Substitutions in a nanobody against a DUF3024 protein

The target is a DUF3024 domain-containing protein from Paenibacillaceae.

Target sequence: MDPFTIRRLGKLLDGYIDLKVPREVRASVRLKYAWDGDRLTLSEERPDYGSRQWTRTAIAQFRLERGIWSVYALDDDGEWSLVPSITPCPDFERQLERVELDREGVFWTSPALIN

Starting nanobody, numbered sequentially along the chain: EVQLVESGGGLVQAGGSLRLFCAASGFTVSSYNMAWLRQAPGKRREWVALINIYGATKYAKSVKDRFTISRDNAKNTVSLQMNSLKPEDTAIYFCAKLYQFIGLIGISWGQGTQVTVSS

The predicted pose of the binder on its target:
């Protein structure tokens, strides 16, 4: 992944997270992302009651191959699987929107309550 | 004002069925992800069922294939059909309105309805 793309998507994700995570829930949940080569993993973090630390859970992985972004979700076995209903495409923002909408309910599966 | 009112709870023998209802006011249930949670005495509140705005559903392993969440947009209600009830299903059940985006976060819930399953 070239440094210009990493910087551009980083700014996009930082702005998106700041806009989309309501201020009142940020003590209970936050979003993080990390690069591994041409793979971008979006994760949520929640406070762990027992350890008093933030516990990270992977939500979605975006994989770039030949200019095309494919979207992966974790299955019940904890393995990354391509999401069939999300057609690979060159537009990362479009793929992020599809993860946000989560039509099939495969990304956001661990609800948190605000007490 | 947002309100969620749960009903349909009661005492039932093991193996029986109950249907819970959640009446919503102050918002449209079809515009939010909706869920049922439960809290047994001395235990933490846990998720049992989820329905997103597109109708996709998810269930906790302990209730899968026994419970069914559904939404009636015309009546602005969410319901939970509970079949093959077990004593461990005894809890106060809550209906919750969730944020659609970024971790399904409960932002409102009702007072709950008691379900008691006798052996």
């Amino acid at each position: 992944m070239d440094p210009f793309t990493i910087r551009r998507l980083g700014k996009l994700l930082d702005g998106y997270i700041d806009l989309k995570v309501p201020r009142e829930v940020r003590a209970s949940v936050r979003l993080k992302y990390a690069w591994d080569g041409d793979r971008l993993t979006l994760s949520e973090e929640r406070p762990d009651y027992g350890s008093r630390q933030w516990t990270r859970t992977a939500i979605a992985q975006f994989r770039l191959e030949r200019g095309i972004w494919s979207v992966y979700a974790l299955d019940d076995d904890g393995e990354w699987s391509l999401v069939p209903s999300i057609t690979p495409c060159p537009d990362f923002e479009r793929q992020l929107e599809r993860v946000e909408l989560d039509r099939e309910g495969v990304f956001w599966t661990s609800p948190a309550l605000i007490n | 004002e947002v309100q969620l009112v749960e009903s349909g709870g009661g005492l039932v023998q093991a193996g029986g069925s109950l249907r819970l209802f959640c009446a919503a006011s102050g918002f449209t249930v079809s515009s939010y992800n909706m869920a049922w949670l439960r809290q047994a005495p001395g235990k933490r509140r846990e998720w049992v069922a989820l329905i997103n705005i597109y109708g996709a559903t998810k269930y906790a392993k302990s209730v899968k294939d026994r419970f069914t969440i559904s939404r009636d947009n015309a009546k602005n209600t969410v319901s939970l059909q509970m079949n093959s009830l077990k004593p461990e299903d005894t809890a106060i059940y809550f209906c919750a309105k969730l944020y659609q985006f970024i971790g399904l976060i409960g932002i409102s819930w009702g007072q709950g309805t008691q379900v008691t399953v006798s052996s």

All structures and outcomes here come from computation, not from experiment.

What do A56E, F101R and L104I do to the starting design? The binder's Ala56 touches target Glu104, its Phe101 target Lys20 and Glu100, and its Leu104 target Pro111. Predicted binding is greatly reduced, with no reliable placement. The new charges may suit these packing sites poorly.

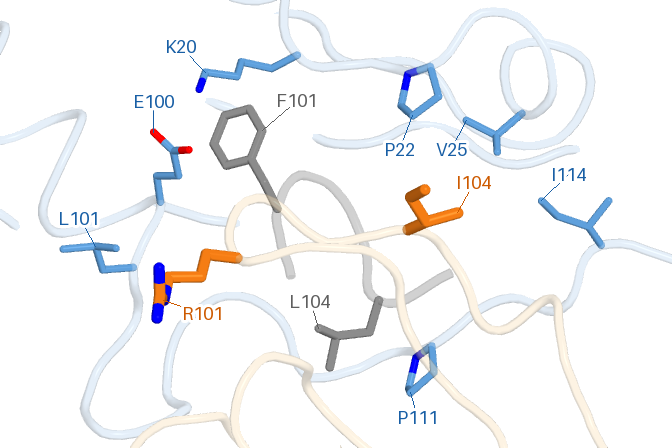
L104I and F101R overlaid on the earlier pose near target Lys20, Glu100 and Pro111, with old side chains gray, new ones orange and target residues blue. In every panel, a dashed line is a polar contact in that particular model; the description keeps to bonds found in a majority of the models.

How do L50R, Y54Q and I102M fare? Binder Leu50 has no steady partner, while Tyr54 meets target Leu101 and Arg103, and Ile102 meets target Val21, Leu31 and Trp108. The predicted loss is large and the pose uncertain. Losing the ring or disturbing the hydrophobic fit could contribute.

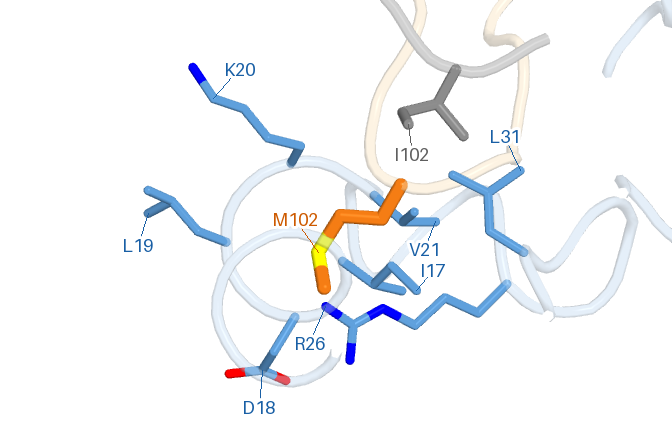
I102M overlaid on the earlier pose near target Val21 and Leu31.

What about L50W, N52W and F101L? Binder Leu50 lacks a steady contact, Asn52 hydrogen-bonds to the backbone of target Asp102 and Arg103, and Phe101 lies against target Lys20 and Glu100. Predicted binding falls sharply. No dependable complex emerges, perhaps because two tryptophans crowd CDR2.

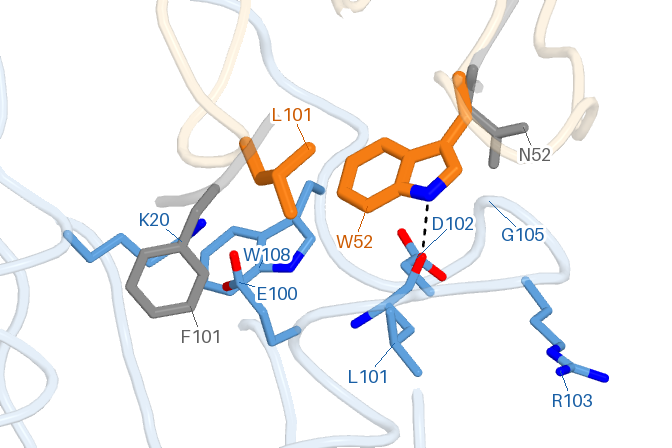
F101L and N52W near target Glu100, Asp102 and Arg103.

What follows from L104N, I105N and G106D? In the binder's CDR3, Leu104 touches target Pro111, Ile105 touches target Val29, and Gly106 grazes target Ile114. The set is predicted to impair binding severely. The new contacts are unresolved, but three consecutive polar residues may mismatch this nonpolar surface.

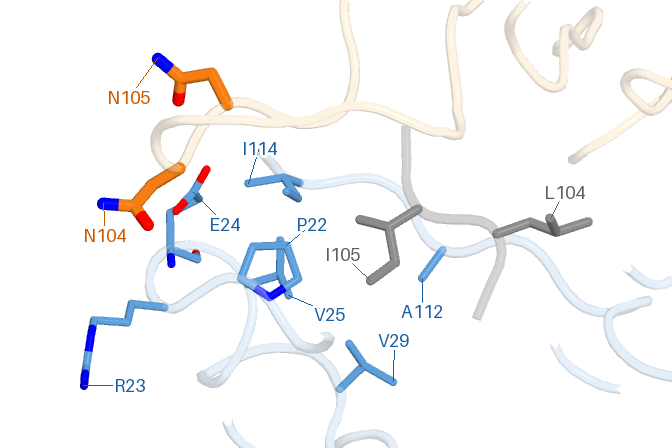
L104N and I105N overlaid on the earlier pose near target Val25, Val29 and Ala112.

How do Y54M, Y99L and I105W compare with the start? Binder Tyr54 rests on target Leu101 and Arg103, and Ile105 on target Val29. Tyr99 covers target Pro22 and Val25 and hydrogen-bonds to target Glu24. A large predicted loss follows, without a trustworthy pose. Removing both tyrosines plausibly costs packing, and leucine cannot supply that hydrogen bond.

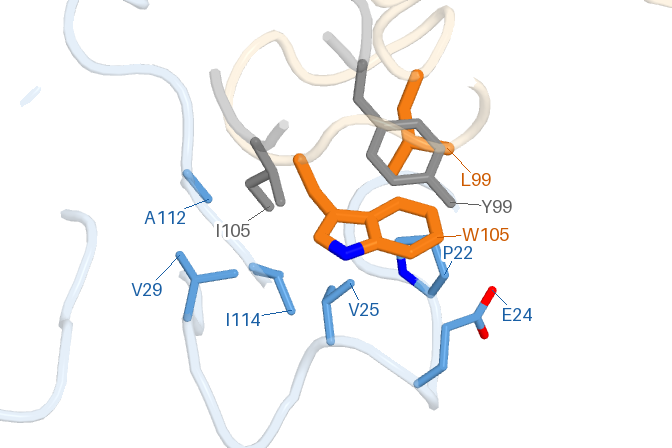
I105W and Y99L near target Pro22, Glu24 and Val29.

What happens with Y54E, Q100L and L104W? Binder Tyr54 contacts target Leu101 and Arg103, Gln100 brushes target Glu100 and Leu101, and Leu104 meets target Pro111. Predicted binding is reduced. The placement is unclear, though glutamate may be unwelcome beside the target's acidic residues.

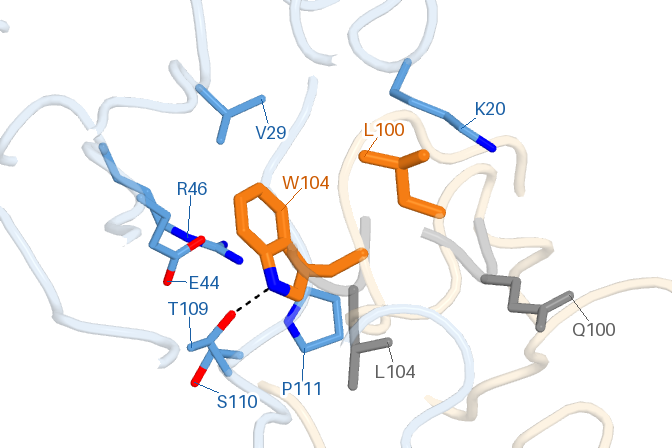
L104W and Q100L near target Lys20, Thr109 and Pro111.

What is the effect of K58L, I102F and I105L? Binder Lys58 leans on target Thr109, Ile102 on target Val21, Leu31 and Trp108, and Ile105 on target Val29. This round brings a predicted loss and an unsettled pose. All three replacements are hydrophobic, suggesting that shape matters too.

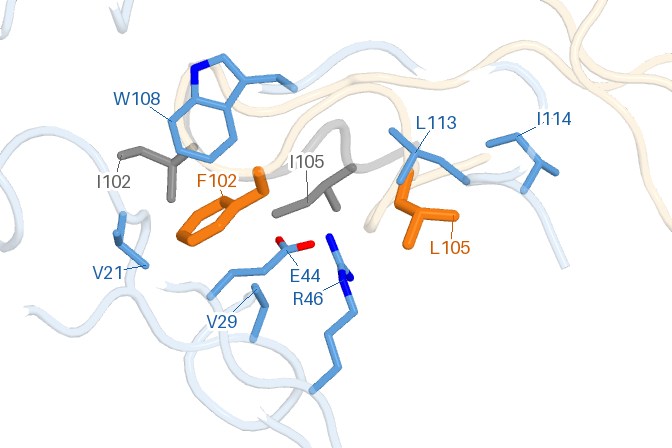
I102F and I105L near target Val21, Val29 and Trp108.

And N52L, I102G and L104K? Binder Asn52 bonds to the target backbone, Ile102 sits in the hydrophobic patch around target Leu31, and Leu104 touches target Pro111. Predicted binding is much reduced, with no credible placement. Leucine cannot make asparagine's side-chain bonds, and glycine probably leaves the patch unfilled.

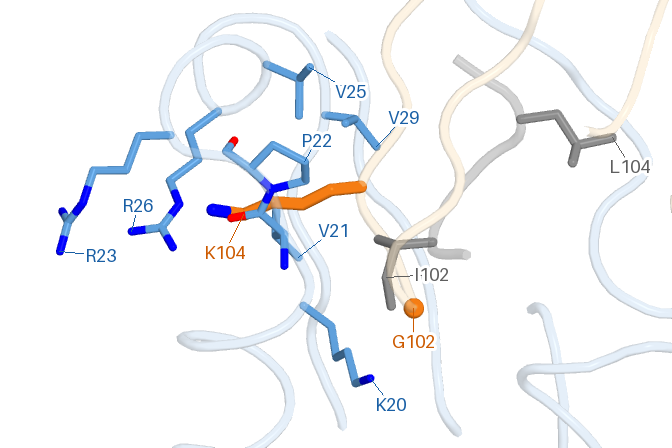
I102G and L104K overlaid on the earlier pose near target Val21, Val25 and Val29.

Where do Y99Q, F101Y and I107L lead? Binder Tyr99 engages target Pro22, Glu24 and Val25, Phe101 meets target Lys20 and Glu100, and Ile107 skims target Ile114. They are predicted to impair binding. The geometry is uncertain, but Y99Q, the least conservative substitution, may sacrifice useful ring packing.

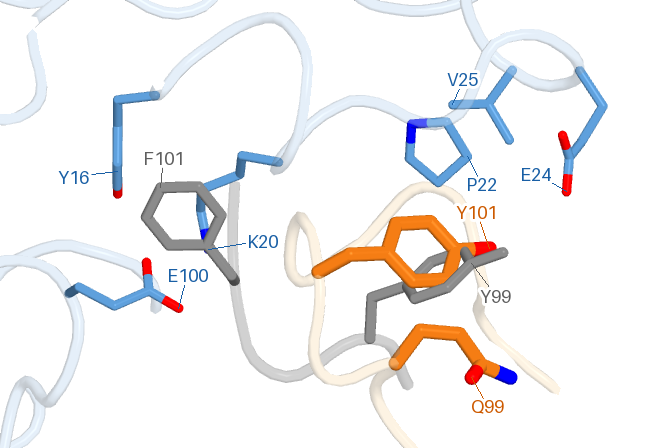
F101Y and Y99Q near target Lys20, Pro22 and Val25.

What comes of N52L, Y54R and Y99L? Binder Asn52 and Tyr54 hold the target stretch from Leu101 to Arg103, while Tyr99 lies over target Pro22 and Val25. The predicted loss is large, with no clear pose. Giving up two rings and asparagine's hydrogen bonds may loosen both sites.

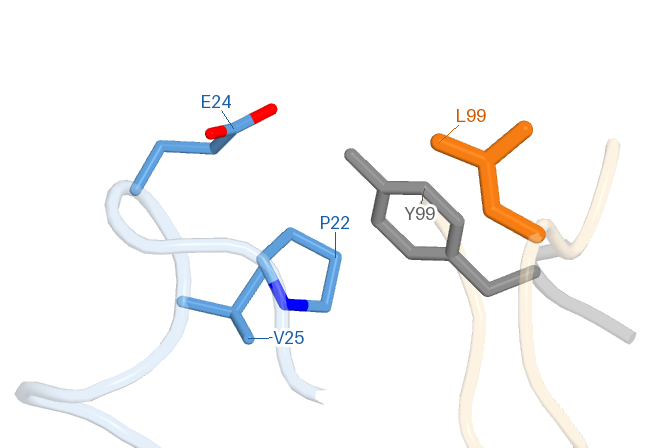
Y99L overlaid on the earlier pose near target Pro22, Glu24 and Val25.

How does the binder respond to F101N, I105Q and I107M? Its Phe101 touches target Lys20 and Glu100, Ile105 touches target Val29, and Ile107 just reaches target Ile114. Predicted binding drops steeply, so the start remains the working design. Contacts cannot be assigned, though the two amides probably replace nonpolar packing poorly.

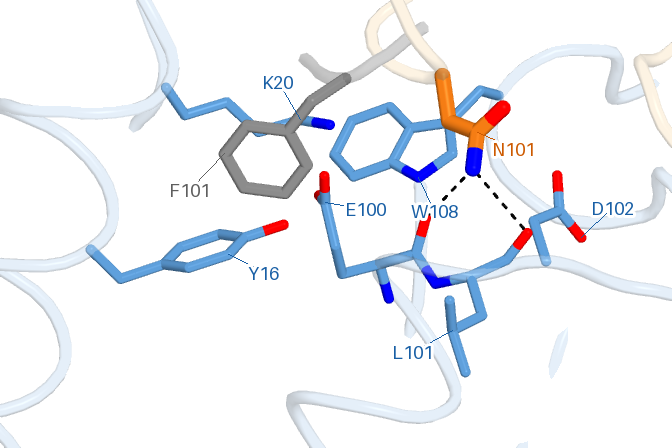
F101N near target Lys20 and Glu100.

What do Y54F, I102L and L104N change? Binder Tyr54 meets target Leu101 and Arg103, Ile102 meets target Val21, Leu31 and Trp108, and Leu104 meets target Pro111. Predicted binding is improved, and all three enter the working design.

Phe54 keeps the same partners, so the hydroxyl seems dispensable. Leu102 retains target Val21 and Leu31, trading Trp108 for Lys20 and Pro22. Asn104 still touches target Pro111, hydrogen-bonds to the backbone of target Thr109, and pairs its own backbone with that of target Ala112. Binder Ala35 and Leu50 now reach target Pro111, and the Gly103 backbone bonds to target Glu44, although binder Trp109 leaves target Ile114. The added hydrogen bonds may explain the gain, but no substitution is isolated, and L104N also appeared in a losing set.

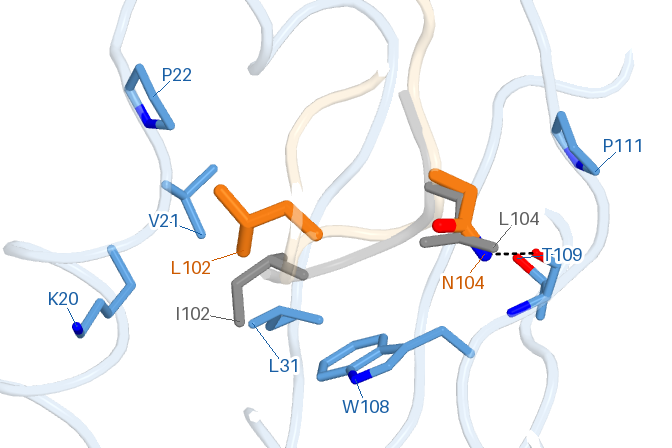
I102L and L104N near target Val21, Leu31, Thr109 and Pro111.

How do V29L, K58H and I105V affect this working design? Binder Val29 has no steady target contact, Lys58 grazes target Gly105 and Trp108, and Ile105 touches target Val29 and Ile114. The result is a predicted loss, and the set is dropped. Leu29 still has no steady partner, His58 meets target Thr109, and Val105 meets target Val25, Ala112 and Ile114. The cost may lie elsewhere: binder Ala35, Phe101 and Gly103 lose their respective contacts with target Pro111, Glu100 and Glu44.

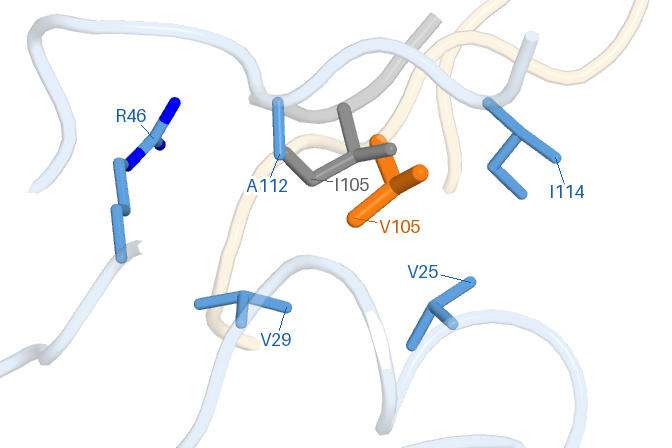
I105V near target Val25, Ala112 and Ile114.

What about A35F, L98I and G106F? Binder Ala35 and Leu98 both touch target Pro111, and Gly106 forms backbone hydrogen bonds with target Ala112 and Ile114. Predicted binding is greatly reduced. No reliable arrangement is found, possibly because two rings cannot fit where such small residues sat.

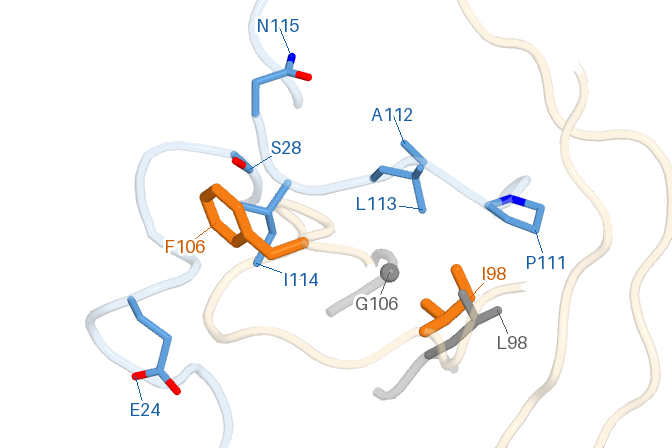
G106F and L98I overlaid on the earlier pose near target Pro111, Ala112 and Ile114.

How do L50F, N52K and F54H fare? Binder Leu50 touches target Pro111, Asn52 bonds to the backbone of target Asp102 and Arg103, and Phe54 rests on target Leu101 and Arg103. They are predicted to impair binding strongly, and the pose is unresolved. Lysine may be too long to reproduce those bonds, and histidine too polar for the packing.

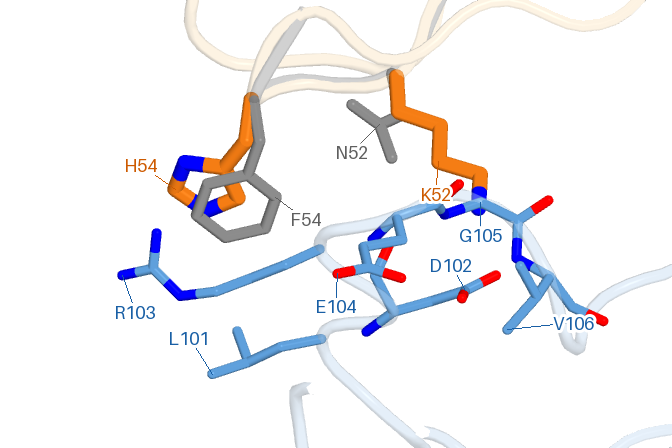
N52K and F54H overlaid on the earlier pose near target Leu101, Asp102 and Arg103.

What happens with K58H, I105V and G106P? Binder Lys58 brushes target Gly105 and Trp108, Ile105 touches target Val29 and Ile114, and Gly106 pairs with the backbone of target Ala112 and Ile114. The predicted gain is large, and all three are carried forward.

His58 hydrogen-bonds to the backbone of target Gly105 and touches target Thr109. Val105 nestles against target Val25, Ser28 and Val29, and Pro106 against target Ile114. Binder Arg44 picks up target Tyr49 and Phe54 adds target Asp102, while binder Ala35, Arg45 and Ala56 lose target Pro111, Leu113 and Glu104, respectively. Since K58H and I105V lost when combined with V29L, proline may make the difference by stiffening CDR3, though the absence of V29L could also matter.

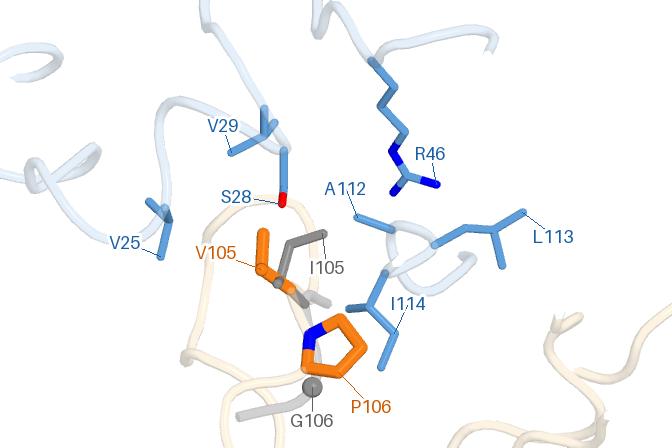
I105V and G106P near target Val25, Ser28, Val29 and Ile114.

What follows from H58Y, Y99I and F101H? Binder His58 engages target Gly105 and Thr109, Tyr99 covers target Pro22 and Val25, and Phe101 touches target Glu100. Predicted binding falls far below that of the working design. The new contacts are uncertain, but losing histidine's hydrogen bond and the Tyr99 ring could both contribute.

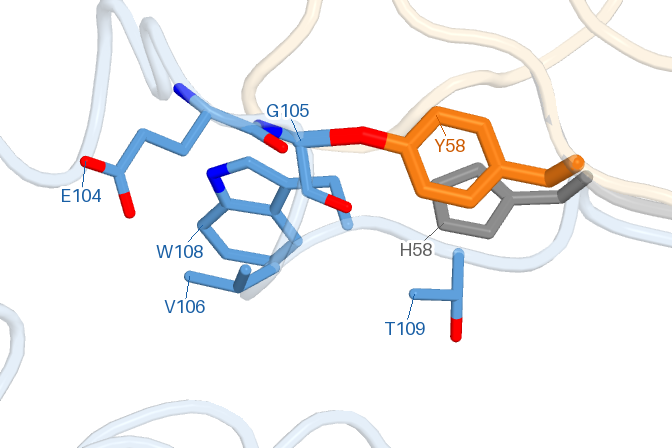
H58Y near target Gly105 and Thr109.

Which design comes out best? It carries Y54F, K58H, I102L, L104N, I105V and G106P. Its predicted binding is greatly improved over the start, with moderate confidence in the modelled interface.

Final sequence: EVQLVESGGGLVQAGGSLRLFCAASGFTVSSYNMAWLRQAPGKRREWVALINIFGATHYAKSVKDRFTISRDNAKNTVSLQMNSLKPEDTAIYFCAKLYQFLGNVPISWGQGTQVTVSS

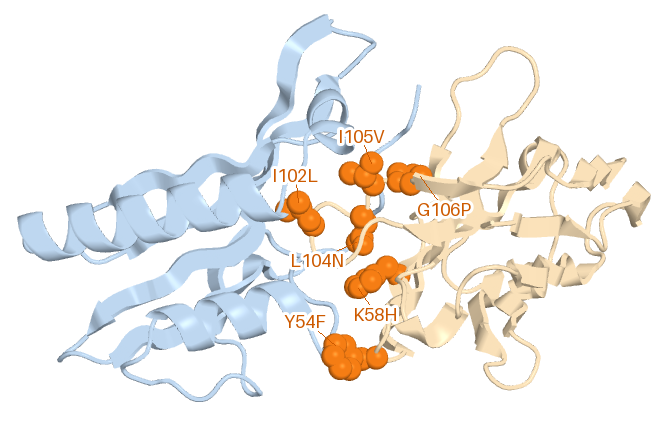
The final complex, with the target pale blue, the binder pale orange and side chains that differ from the start as orange spheres.

What does this target want from a binder? In CDR2, the predictions favor compact hydrogen-bonding side chains, Asn52 and His58, facing the backbone of target Asp102 and Gly105, with the Phe54 ring against target Leu101 to Arg103. In CDR3, they favor aromatic Tyr99 on target Pro22 and Val25, aromatic Phe101 on target Glu100, and aliphatic Leu102 on target Val21 and Leu31. Binder Gly103 and Asn104 supply hydrogen bonds to target Glu44, Arg46 and the backbone of Trp108 and Ala112. Small nonpolar Val105 and Pro106 then cover target Val25, Val29 and Ile114, while binder Trp47, Leu50 and Leu98 provide a hydrophobic surface for target Thr109 to Pro111.

The predictions disfavor sets that replace binder Asn52, remove the rings at 54, 99 or 101, put bulky residues at 35, 50 or 106, or make 105 polar. Because every round changes several residues, these preferences are inferences from combinations.